# Reading an antibody interface on a GGDEF domain protein

The target is a GGDEF domain-containing protein from Oscillospiraceae, and the sequence here may cover just one domain. The site is a mostly helical surface that mixes charged and hydrophobic side chains.

Target sequence: MKSWLHEKAQNAAPDDTAMVLRTDMGGLKAINDTFGHAEGDYGIRTVSNVVQSITSNDEICVRTGGDEFCLIGIGKYADDEPQRRTERFLKTLEAVGRSPDKPYEITASIGWASAPYSENVVSELLKTADERMYENKLMRKKNRI

The binder is an antibody Fv, starting from: VH: QVQLQESGPGLVKPSETLSLTCTVSGFSVSKHPLHWVRQAPGKGLEWLGVIPPNRDTLYNTPFTSRLTISVDTSKNQFSLKLSSVTAADTAVYYCARPRGTVFDHWGQGTLVTVSS VL: EIVLTQSPDFQSVTPKEKVTITCRASQSLKNKLHWYQQKPDQSPKLLIKHASTLESGIPSRFSGSGSGTDFTLTINSLEAEDAATYYCQQVYDLPATFGQGTKLEIK

Computed backbone of the complex, before any changes:
Amino acid sequence: MKSWLHEKAQNAAPDDTAMVLRTDMGGLKAINDTFGHAEGDYGIRTVSNVVQSITSNDEICVRTGGDEFCLIGIGKYADDEPQRRTERFLKTLEAVGRSPDKPYEITASIGWASAPYSENVVSELLKTADERMYENKLMRKKNRI
Amino acid sequence: QVQLQESGPGLVKPSETLSLTCTVSGFSVSKHPLHWVRQAPGKGLEWLGVIPPNRDTLYNTPFTSRLTISVDTSKNQFSLKLSSVTAADTAVYYCARPRGTVFDHWGQGTLVTVSS
Amino acid sequence: EIVLTQSPDFQSVTPKEKVTITCRASQSLKNKLHWYQQKPDQSPKLLIKHASTLESGIPSRFSGSGSGTDFTLTINSLEAEDAATYYCQQVYDLPATFGQGTKLEIK
């Protein structure tokens, strides 16, 4: 990630946009506890593959934790590009995460942030996207009772 | 500037319904979740629930049968109703705004006493 | 439900001394553990977010450390105005929970 950011900083245009999407897998602990770590690992790989499927060649997909991923891009993005990527992520994950062969559903939370590119903007976008990802995680939960 | 202010009656009789309003400024109730937290005198903080922008409220388990949290977008207000109150519901009630997993703004709190 | 256990429950301390308060979580929170100060008859005030990030306007004598399940709030060179109750908090997962509180008094 740091070497990729350094390379992109050298080639960034003044009117470029930085875009960050962050995601984590839902219910990983419950899947591990109920079905074992091999099934949890399958879930993690599934989410990773979906993030990669929405990442372009000039962007980077990074695993930031055991069940967390991010997509970082610097370039020319339409104002609604982060929302479109989010919609593609969720739709793709719904399609591959609801398998009749599995007794569980693979879900994820997602948050995004974007701003005009500047030297330190990606670190701020990572924080904002993390906050929004956790807000999404909390809001996806229905009444537990 | 973000501000939250709780209001409502300070005294409620047992078995009746406690009703509170949180008036907010500096953000829209239609676009931001809000949490309710209470604190019995001399005790710790107890989370009651959250109302997200889509109004699907999430309640802490002990309160699911008695608690209703709602929003009025025209007044930029949140509301809390707690039915069938007892002395155990005597507390200072706070509304709090989240940012990610942090409660970065709190109201001043309002004391509600449940007594005959 | 994630249980947060603070230690100590109460501490009486001399001004200028270093104070350490711990919070232990029943499962990993990563860095999503936050610290609040509450003075008598006041609402809680955010001190430290994400385990170690000092909130704007909070004196630099406050610091936080830890990740996962073990977290520490430190007050270097305690001031008289730091007499308060301190809480750790999470909503890494619902329901949101708080530690039981640590009351600090000045001798």
């Amino acid at each position: 990630m740091k070497s990729w950011l350094h390379e992109k900083a050298q080639n960034a245009a003044p009117d470029d946009t930085a875009m960050v999407l962050r995601t984590d897998m839902g219910g990983l602990k419950a899947i591990n506890d109920t079905f074992g770590h091999a099934e949890g690992d399958y879930g993690i790989r599934t989410v990773s593959n979906v993030v990669q499927s929405i990442t372009s060649n000039d962007e980077i997909c990074v695993r930031t934790g055991g069940d967390e991923f991010c997509l970082i891009g610097i370039g020319k993005y339409a104002d609604d590009e982060p929302q479109r990527r989010t919609e593609r992520f969720l739709k793709t994950l719904e399609a591959v995460g609801r398998s009749p062969d599995k007794p569980y559903e693979i879900t994820a939370s997602i948050g995004w942030a974007s701003a005009p590119y500047s030297e330190n903007v990606v670190s701020e976008l990572l924080k904002t996207a993390d906050e929004r990802m956790y807000e999404n995680k909390l809001m996806r939960k229905k009444n537990r009772i | 500037q973000v501000q939250l202010q709780e209001s409502g009656p300070g005294l409620v009789k047992p078995s009746e319904t406690l009703s509170l309003t949180c008036t907010v400024s500096g953000f829209s109730v239609s676009k931001h979740p809000l949490h309710w937290v209470r604190q019995a005198p001399g005790k710790g903080l107890e989370w009651l629930g959250v109302i997200p922008p889509n109004r699907d409220t999430l309640y802490n388990t002990p309160f699911t049968s008695r608690l209703t949290i709602s929003v009025d977008t025209s007044k930029n207000q949140f509301s809390l109703k707690l039915s069938s109150v007892t002395a155990a519901d005597t507390a200072v009630y706070y509304c709090a705004r989240p940012r990610g997993t942090v409660f970065d703004h709190w109201g001043q709190g309002t004391l509600v006493t449940v007594s005959s | 439900e994630i249980v947060l256990t603070q230690s100590p429950d109460f501490q009486s301390v001399t001004p200028k001394e270093k104070v350490t308060i711990t919070c232990r979580a029943s499962q990993s929170l990563k860095n999503k553990l936050h610290w609040y100060q509450q003075k008598p008859d006041q609402s809680p005030k955010l001190l430290i977010k994400h385990a170690s990030t000092l909130e704007s306007g909070i004196p630099s004598r406050f610091s936080g450390s830890g990740s996962g399940t073990d977290f520490t709030l430190t007050i270097n060179s305690l001031e008289a105005e730091d007499a308060a109750t301190y809480y750790c908090q999470q909503v890494y997962d619902l329901p949101a929970t708080f530690g039981q509180g640590t009351k600090l008094e000045i001798k």

All structures and binding outcomes here are computational predictions, and none has been measured. Binder residues carry H: or L: for the heavy or light chain, while target residues have no prefix. Numbering runs sequentially along each chain.

The site's helical stretch runs from acidic Asp130 and Glu131, past Tyr134, Glu135, Leu138 and Met139, to basic Lys141 and Lys142. Each mutant is made from and compared with the parent, meaning the best design so far.

## Mutant 1

Should the binder carry H:Arg99 to Asn and L:Lys32 to Val, its predicted affinity falls. In the parent, H:Arg99 in CDR-H3 forms a salt bridge with Glu131, while L:Lys32 in CDR-L1 pairs with Asp130 and rests against Tyr134. The mutant cannot be placed reliably, so lost charge pairing is only a likely explanation. The parent stays.

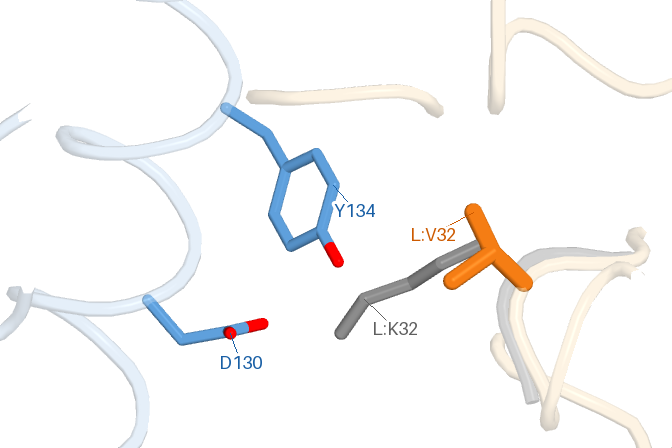
L:Lys32 to Val, overlaid on the parent's pose, with the old side chain gray, the new one orange and target residues Asp130 and Tyr134 blue. Throughout, dashed lines are the polar contacts of just the one model drawn; a bond that most other predictions lack is treated as absent in the text.

## Mutant 2

With H:Pro33 to Phe and H:Pro52 to Phe, predicted binding goes up sharply. The prolines, in CDR-H1 and CDR-H2, contact only Met139. H:Phe33 now lies against Glu135, Leu138 and Met139, and H:Phe52 against Met139 and Lys142. The larger rings probably bury this hydrophobic patch more fully, though their contributions cannot be separated.

Elsewhere, H:Asn54 reaches Met139 and L:Tyr92 gains a hydrogen bond to Lys137, while L:Val91 eases off Leu138. This mutant becomes the parent.

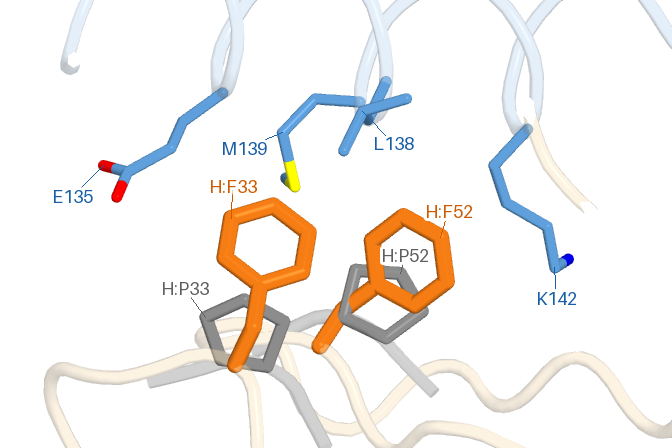
H:Pro33 to Phe and H:Pro52 to Phe, with Glu135, Leu138, Met139 and Lys142.

## Mutant 3

For H:Phe33 to Thr and H:Phe52 to Ile, the prediction is much weaker binding than the parent's. No trustworthy pose emerges, but smaller, branched side chains plausibly cannot cover the surface around Met139 as the rings do. Both phenylalanines stay.

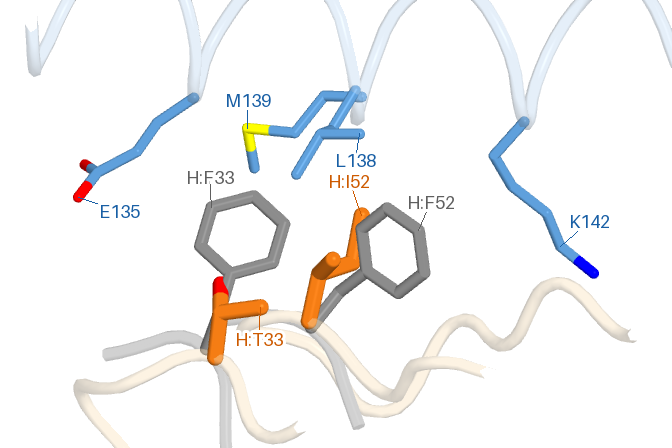
H:Phe33 to Thr and H:Phe52 to Ile, with Glu135, Leu138, Met139 and Lys142.

## Mutant 4

Introducing H:Phe33 to Ile and L:Leu94 to His is expected to lower binding greatly. In the parent, both H:Phe33 and CDR-L3's L:Leu94 contact Leu138. Removing the phenyl ring and adding a polar histidine may spoil that hydrophobic packing, although the mutant's placement is uncertain. Neither mutation is kept.

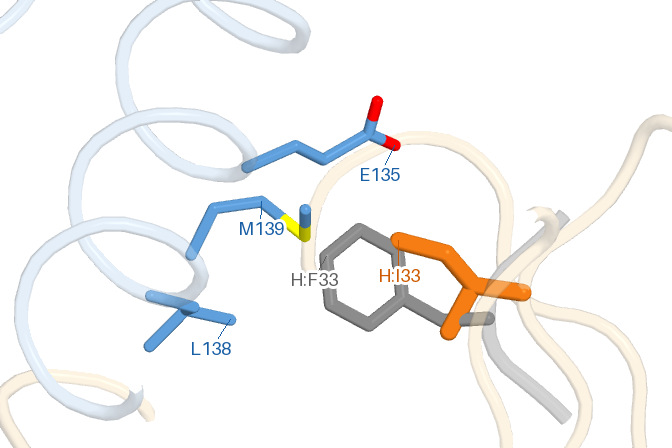
H:Phe33 to Ile, overlaid on the parent's pose beside Glu135, Leu138 and Met139.

## Mutant 5

Should the binder carry H:Leu58 to Asp and L:Val91 to Leu, its modelled affinity rises. H:Leu58 in CDR-H2 has no consistent contact in the parent, whereas the aspartate sits against the oppositely charged Lys142. In CDR-L3, L:Val91 only grazes Leu138, and the longer leucine packs against it. Either change could explain the gain, and both pass into the new parent.

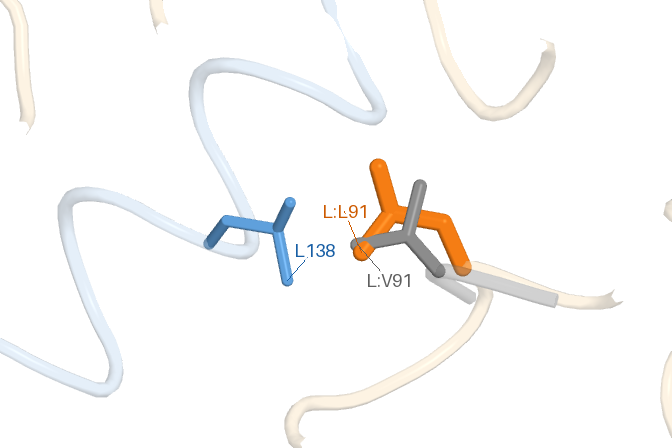
L:Val91 to Leu beside Leu138.

## Mutant 6

With H:Asp58 to Phe and L:Leu94 to Phe, computed binding goes down. L:Phe94 keeps the contact with Leu138, but H:Phe58 hardly reaches Lys142. Losing a negative charge beside that lysine is one plausible cost. The parent is unchanged.

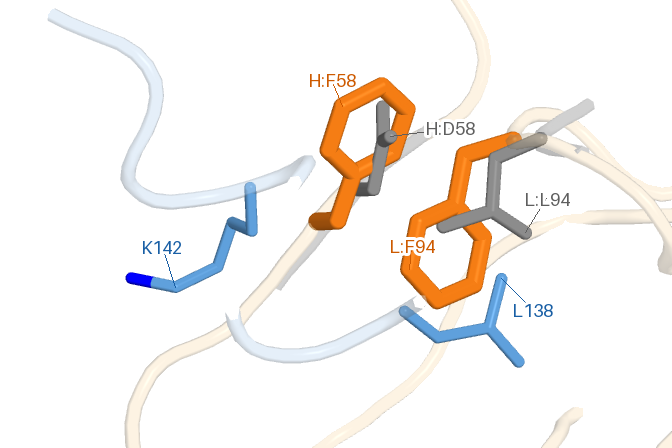
L:Leu94 to Phe and H:Asp58 to Phe, with Leu138 and Lys142.

## Mutant 7

For H:Phe33 to Tyr and H:Asp58 to Val, the prediction is weaker binding. H:Tyr33 holds Glu135 and Met139 but loses Leu138, and H:Val58 meets Lys142 without a complementary charge. H:Phe52 picks up Leu138 and H:Asp56 forms a salt bridge with Lys142, apparently without making up the difference. Both mutations are dropped.

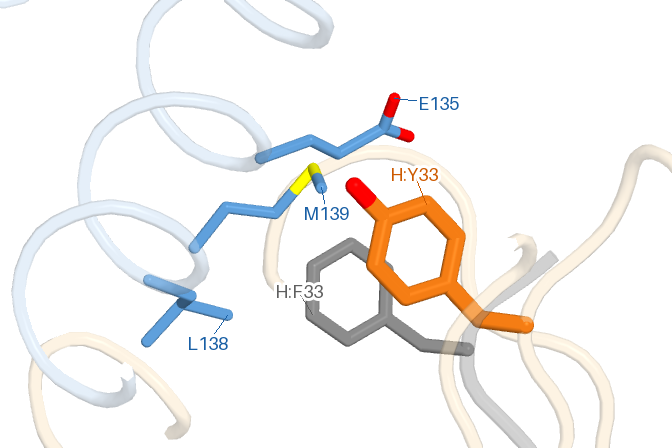
H:Phe33 to Tyr, with Glu135, Leu138 and Met139.

## Mutant 8

Introducing H:Arg99 to Tyr and L:Asp93 to Tyr lowers predicted binding steeply. H:Tyr99 still touches Glu131 but cannot form a salt bridge, and L:Tyr93 in CDR-L3 trades the salt bridge to Lys141 for a glancing contact. H:Gly100 also loses its backbone hydrogen bond to Glu135, and contacts around Tyr134 and Leu138 rearrange. Aromatic bulk seems a poor substitute for charge here, and the parent stays.

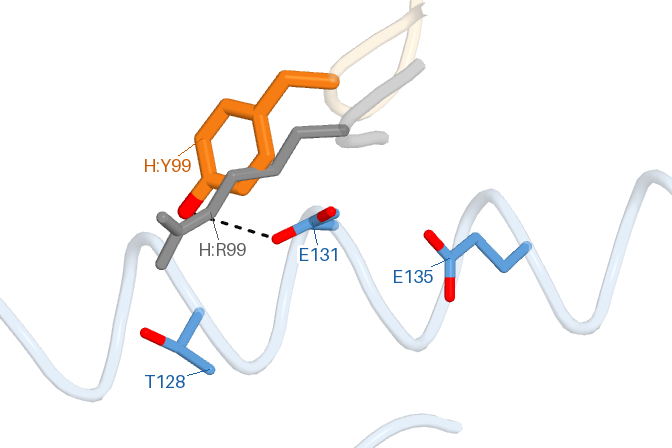
H:Arg99 to Tyr, with Thr128, Glu131 and Glu135.

## Mutant 9

Should the binder carry H:Phe52 to Tyr and L:Tyr92 to Phe, its predicted affinity holds roughly steady. H:Tyr52 still meets Met139 and Lys142, and L:Phe92 in CDR-L3 still lies against Tyr134. This suggests that the rings matter more than the hydroxyls. The parent is retained.

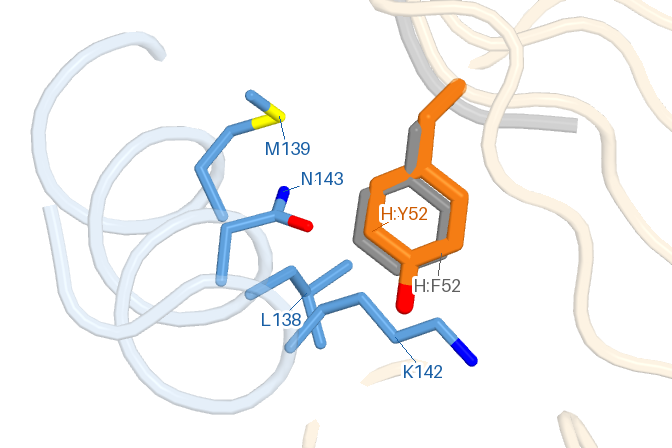
H:Phe52 to Tyr, with Leu138, Met139, Lys142 and Asn143.

## Mutant 10

With H:Arg99 to Ala and L:Lys32 to Ile, modelled binding drops a long way. The alanine scarcely reaches Glu131, and the isoleucine keeps Tyr134 but cannot pair with Asp130. L:Lys30 also loses a salt bridge to Asp24. As in mutant 1, the acidic end of the site appears to need positive partners, so the parent stands.

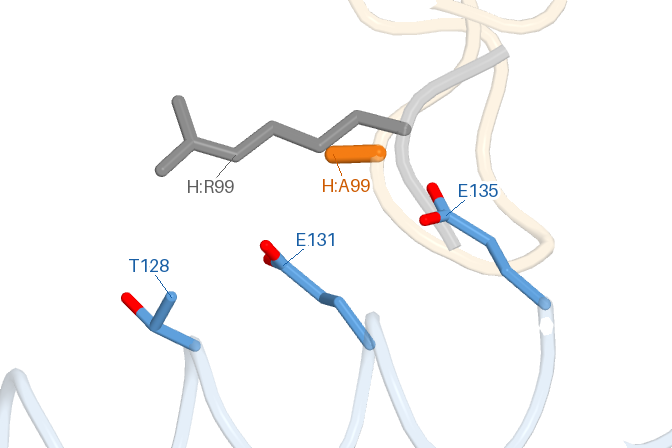
H:Arg99 to Ala, with Thr128, Glu131 and Glu135.

## Mutant 11

For H:Pro98 to Lys and L:Tyr92 to Trp, the computed result is far weaker binding. In the parent, H:Pro98 in CDR-H3 brushes Glu135 and L:Tyr92 rests on Tyr134. The larger replacements may not fit, but without a dependable pose the cause remains open. Neither is carried forward.

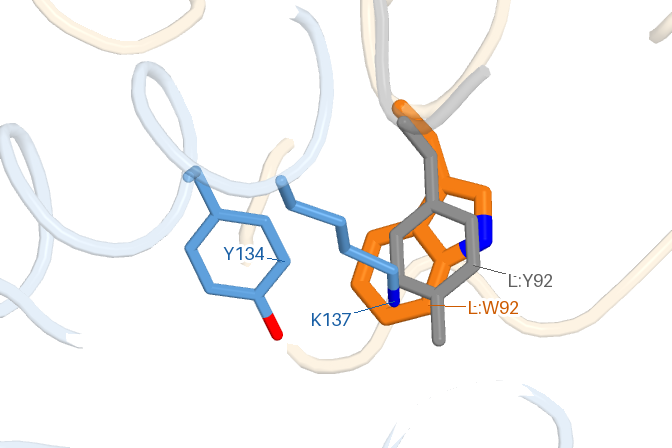
L:Tyr92 to Trp, with Tyr134 and Lys137.

## Mutant 12

Introducing H:Phe33 to Tyr and H:Arg99 to Asn is predicted to cut binding heavily. The tyrosine adds a hydrogen bond to the backbone of Glu135 but again lets go of Leu138. The asparagine only skims Glu131 and Glu135, with no salt bridge. The new bond seems too little to offset these losses, and the parent stays.

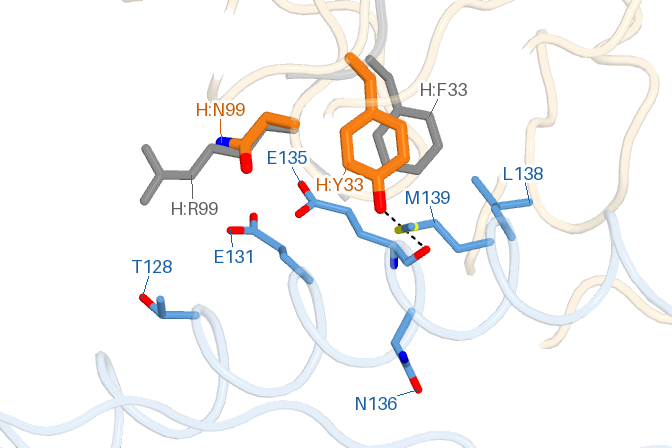
H:Phe33 to Tyr and H:Arg99 to Asn, with target residues including Glu131, Glu135, Leu138 and Met139.

## Mutant 13

Should the binder carry H:Arg99 to Thr and L:Tyr92 to Glu, its expected affinity falls sharply. Threonine touches Glu131 without the salt bridge, and glutamate gives up most of the contact with Tyr134. Neighbouring contacts shift as in mutant 8. Lost charge pairing and lost aromatic packing may both contribute, and neither mutation is kept.

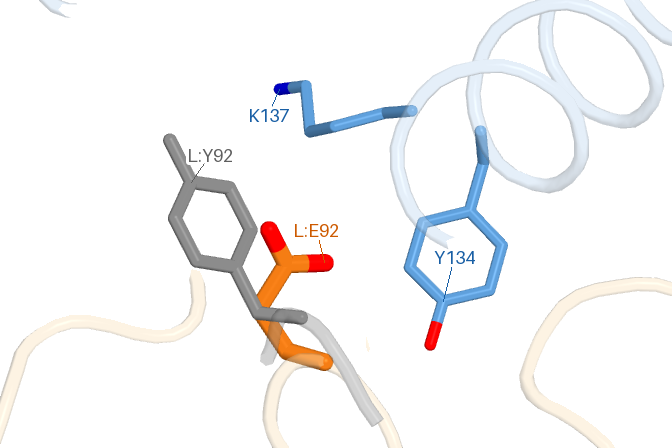
L:Tyr92 to Glu, with Tyr134 and Lys137.

## Mutant 14

With H:Pro98 to Thr and L:Leu94 to Val, predicted binding goes up. The threonine, like the proline, only brushes Glu135, and the valine touches Leu138 less than the leucine does. These contacts do not explain the gain. This mutant becomes the parent.

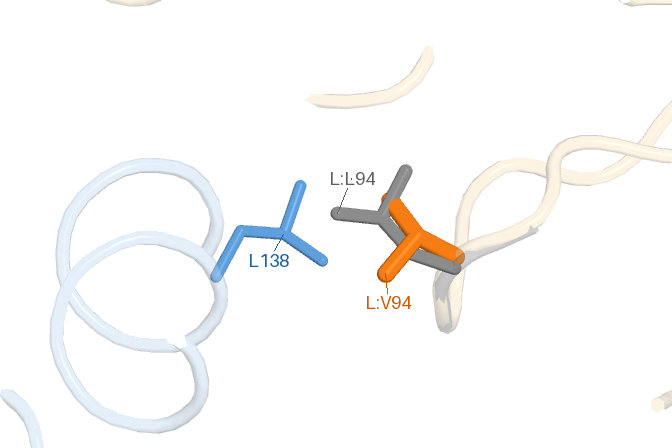
L:Leu94 to Val beside Leu138.

## Mutant 15

For H:Asp56 to Ile and L:Leu91 to Tyr, the prediction is about the same binding as the parent's. H:Ile56 in CDR-H2 keeps the contact with Lys142, and L:Tyr91 keeps Leu138, which may be why the pair is tolerated. A close approach between the like charges of L:Lys30 and Lys137 disappears, with no evident net benefit. The parent is retained.

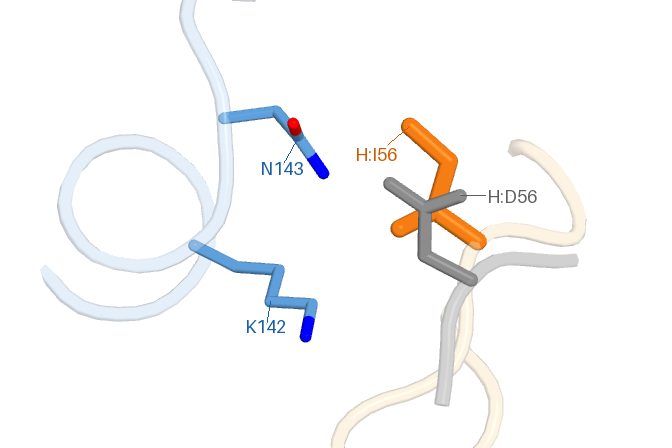
H:Asp56 to Ile, with Lys142 and Asn143.

## Mutant 16

Introducing L:Lys32 to Met and L:Leu91 to Ile lowers computed binding greatly. Packing against Tyr134 and Leu138 survives, but the salt bridge to Asp130 is gone, as is the one from L:Lys30 to Asp24. Methionine resembles lysine in shape, so the missing charge is the likely culprit, though the isoleucine may share the blame. The parent stays.

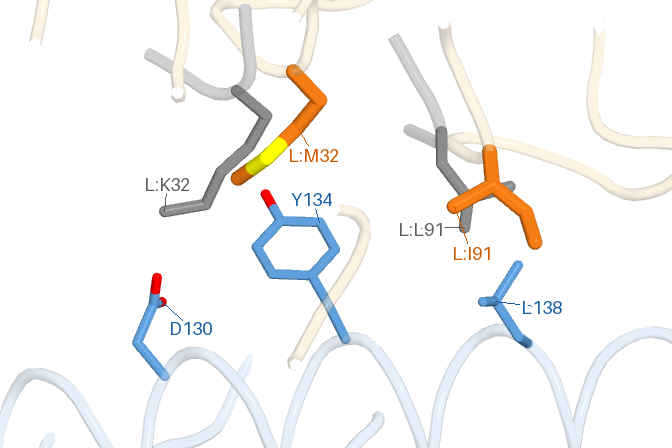
L:Lys32 to Met and L:Leu91 to Ile, with Asp130, Tyr134 and Leu138.

## The best design

Mutant 14 ranks highest, with a confidently modelled interface and far better predicted binding than the start. It carries H:Phe33, H:Phe52, H:Asp58, H:Thr98, L:Leu91 and L:Val94.

Its sequence: VH: QVQLQESGPGLVKPSETLSLTCTVSGFSVSKHFLHWVRQAPGKGLEWLGVIFPNRDTDYNTPFTSRLTISVDTSKNQFSLKLSSVTAADTAVYYCARTRGTVFDHWGQGTLVTVSS VL: EIVLTQSPDFQSVTPKEKVTITCRASQSLKNKLHWYQQKPDQSPKLLIKHASTLESGIPSRFSGSGSGTDFTLTINSLEAEDAATYYCQQLYDVPATFGQGTKLEIK

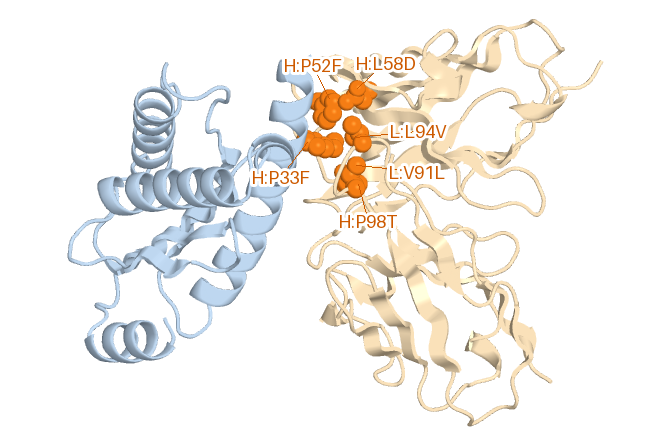
The whole final complex, with the target pale blue, the binder pale orange and side chains that differ from the start as orange spheres.

## What this target wants

At the centre of the site, the predictions favor broad hydrophobic cover: Phe at H:33 over Leu138 and Met139, Phe or Tyr at H:52 beside Met139, and Tyr or Phe at L:92 against Tyr134. Leu at L:91 reaches Leu138, and Tyr appears tolerated there.

Around that centre, they favor complementary charges: H:Arg99 for Glu131, L:Lys32 for Asp130, L:Asp93 for Lys141 and H:Asp58 for Lys142. L:Lys30, never varied, pairs with Asp24, Asp67 and Glu68. Thr at H:98 and Val at L:94 are favored together, for unclear reasons.

The predictions argue against neutralizing H:Arg99 or L:Lys32, even where packing survives, and against swapping the central rings for smaller or charged side chains. Because every mutant changes two positions, each single-residue preference remains an inference.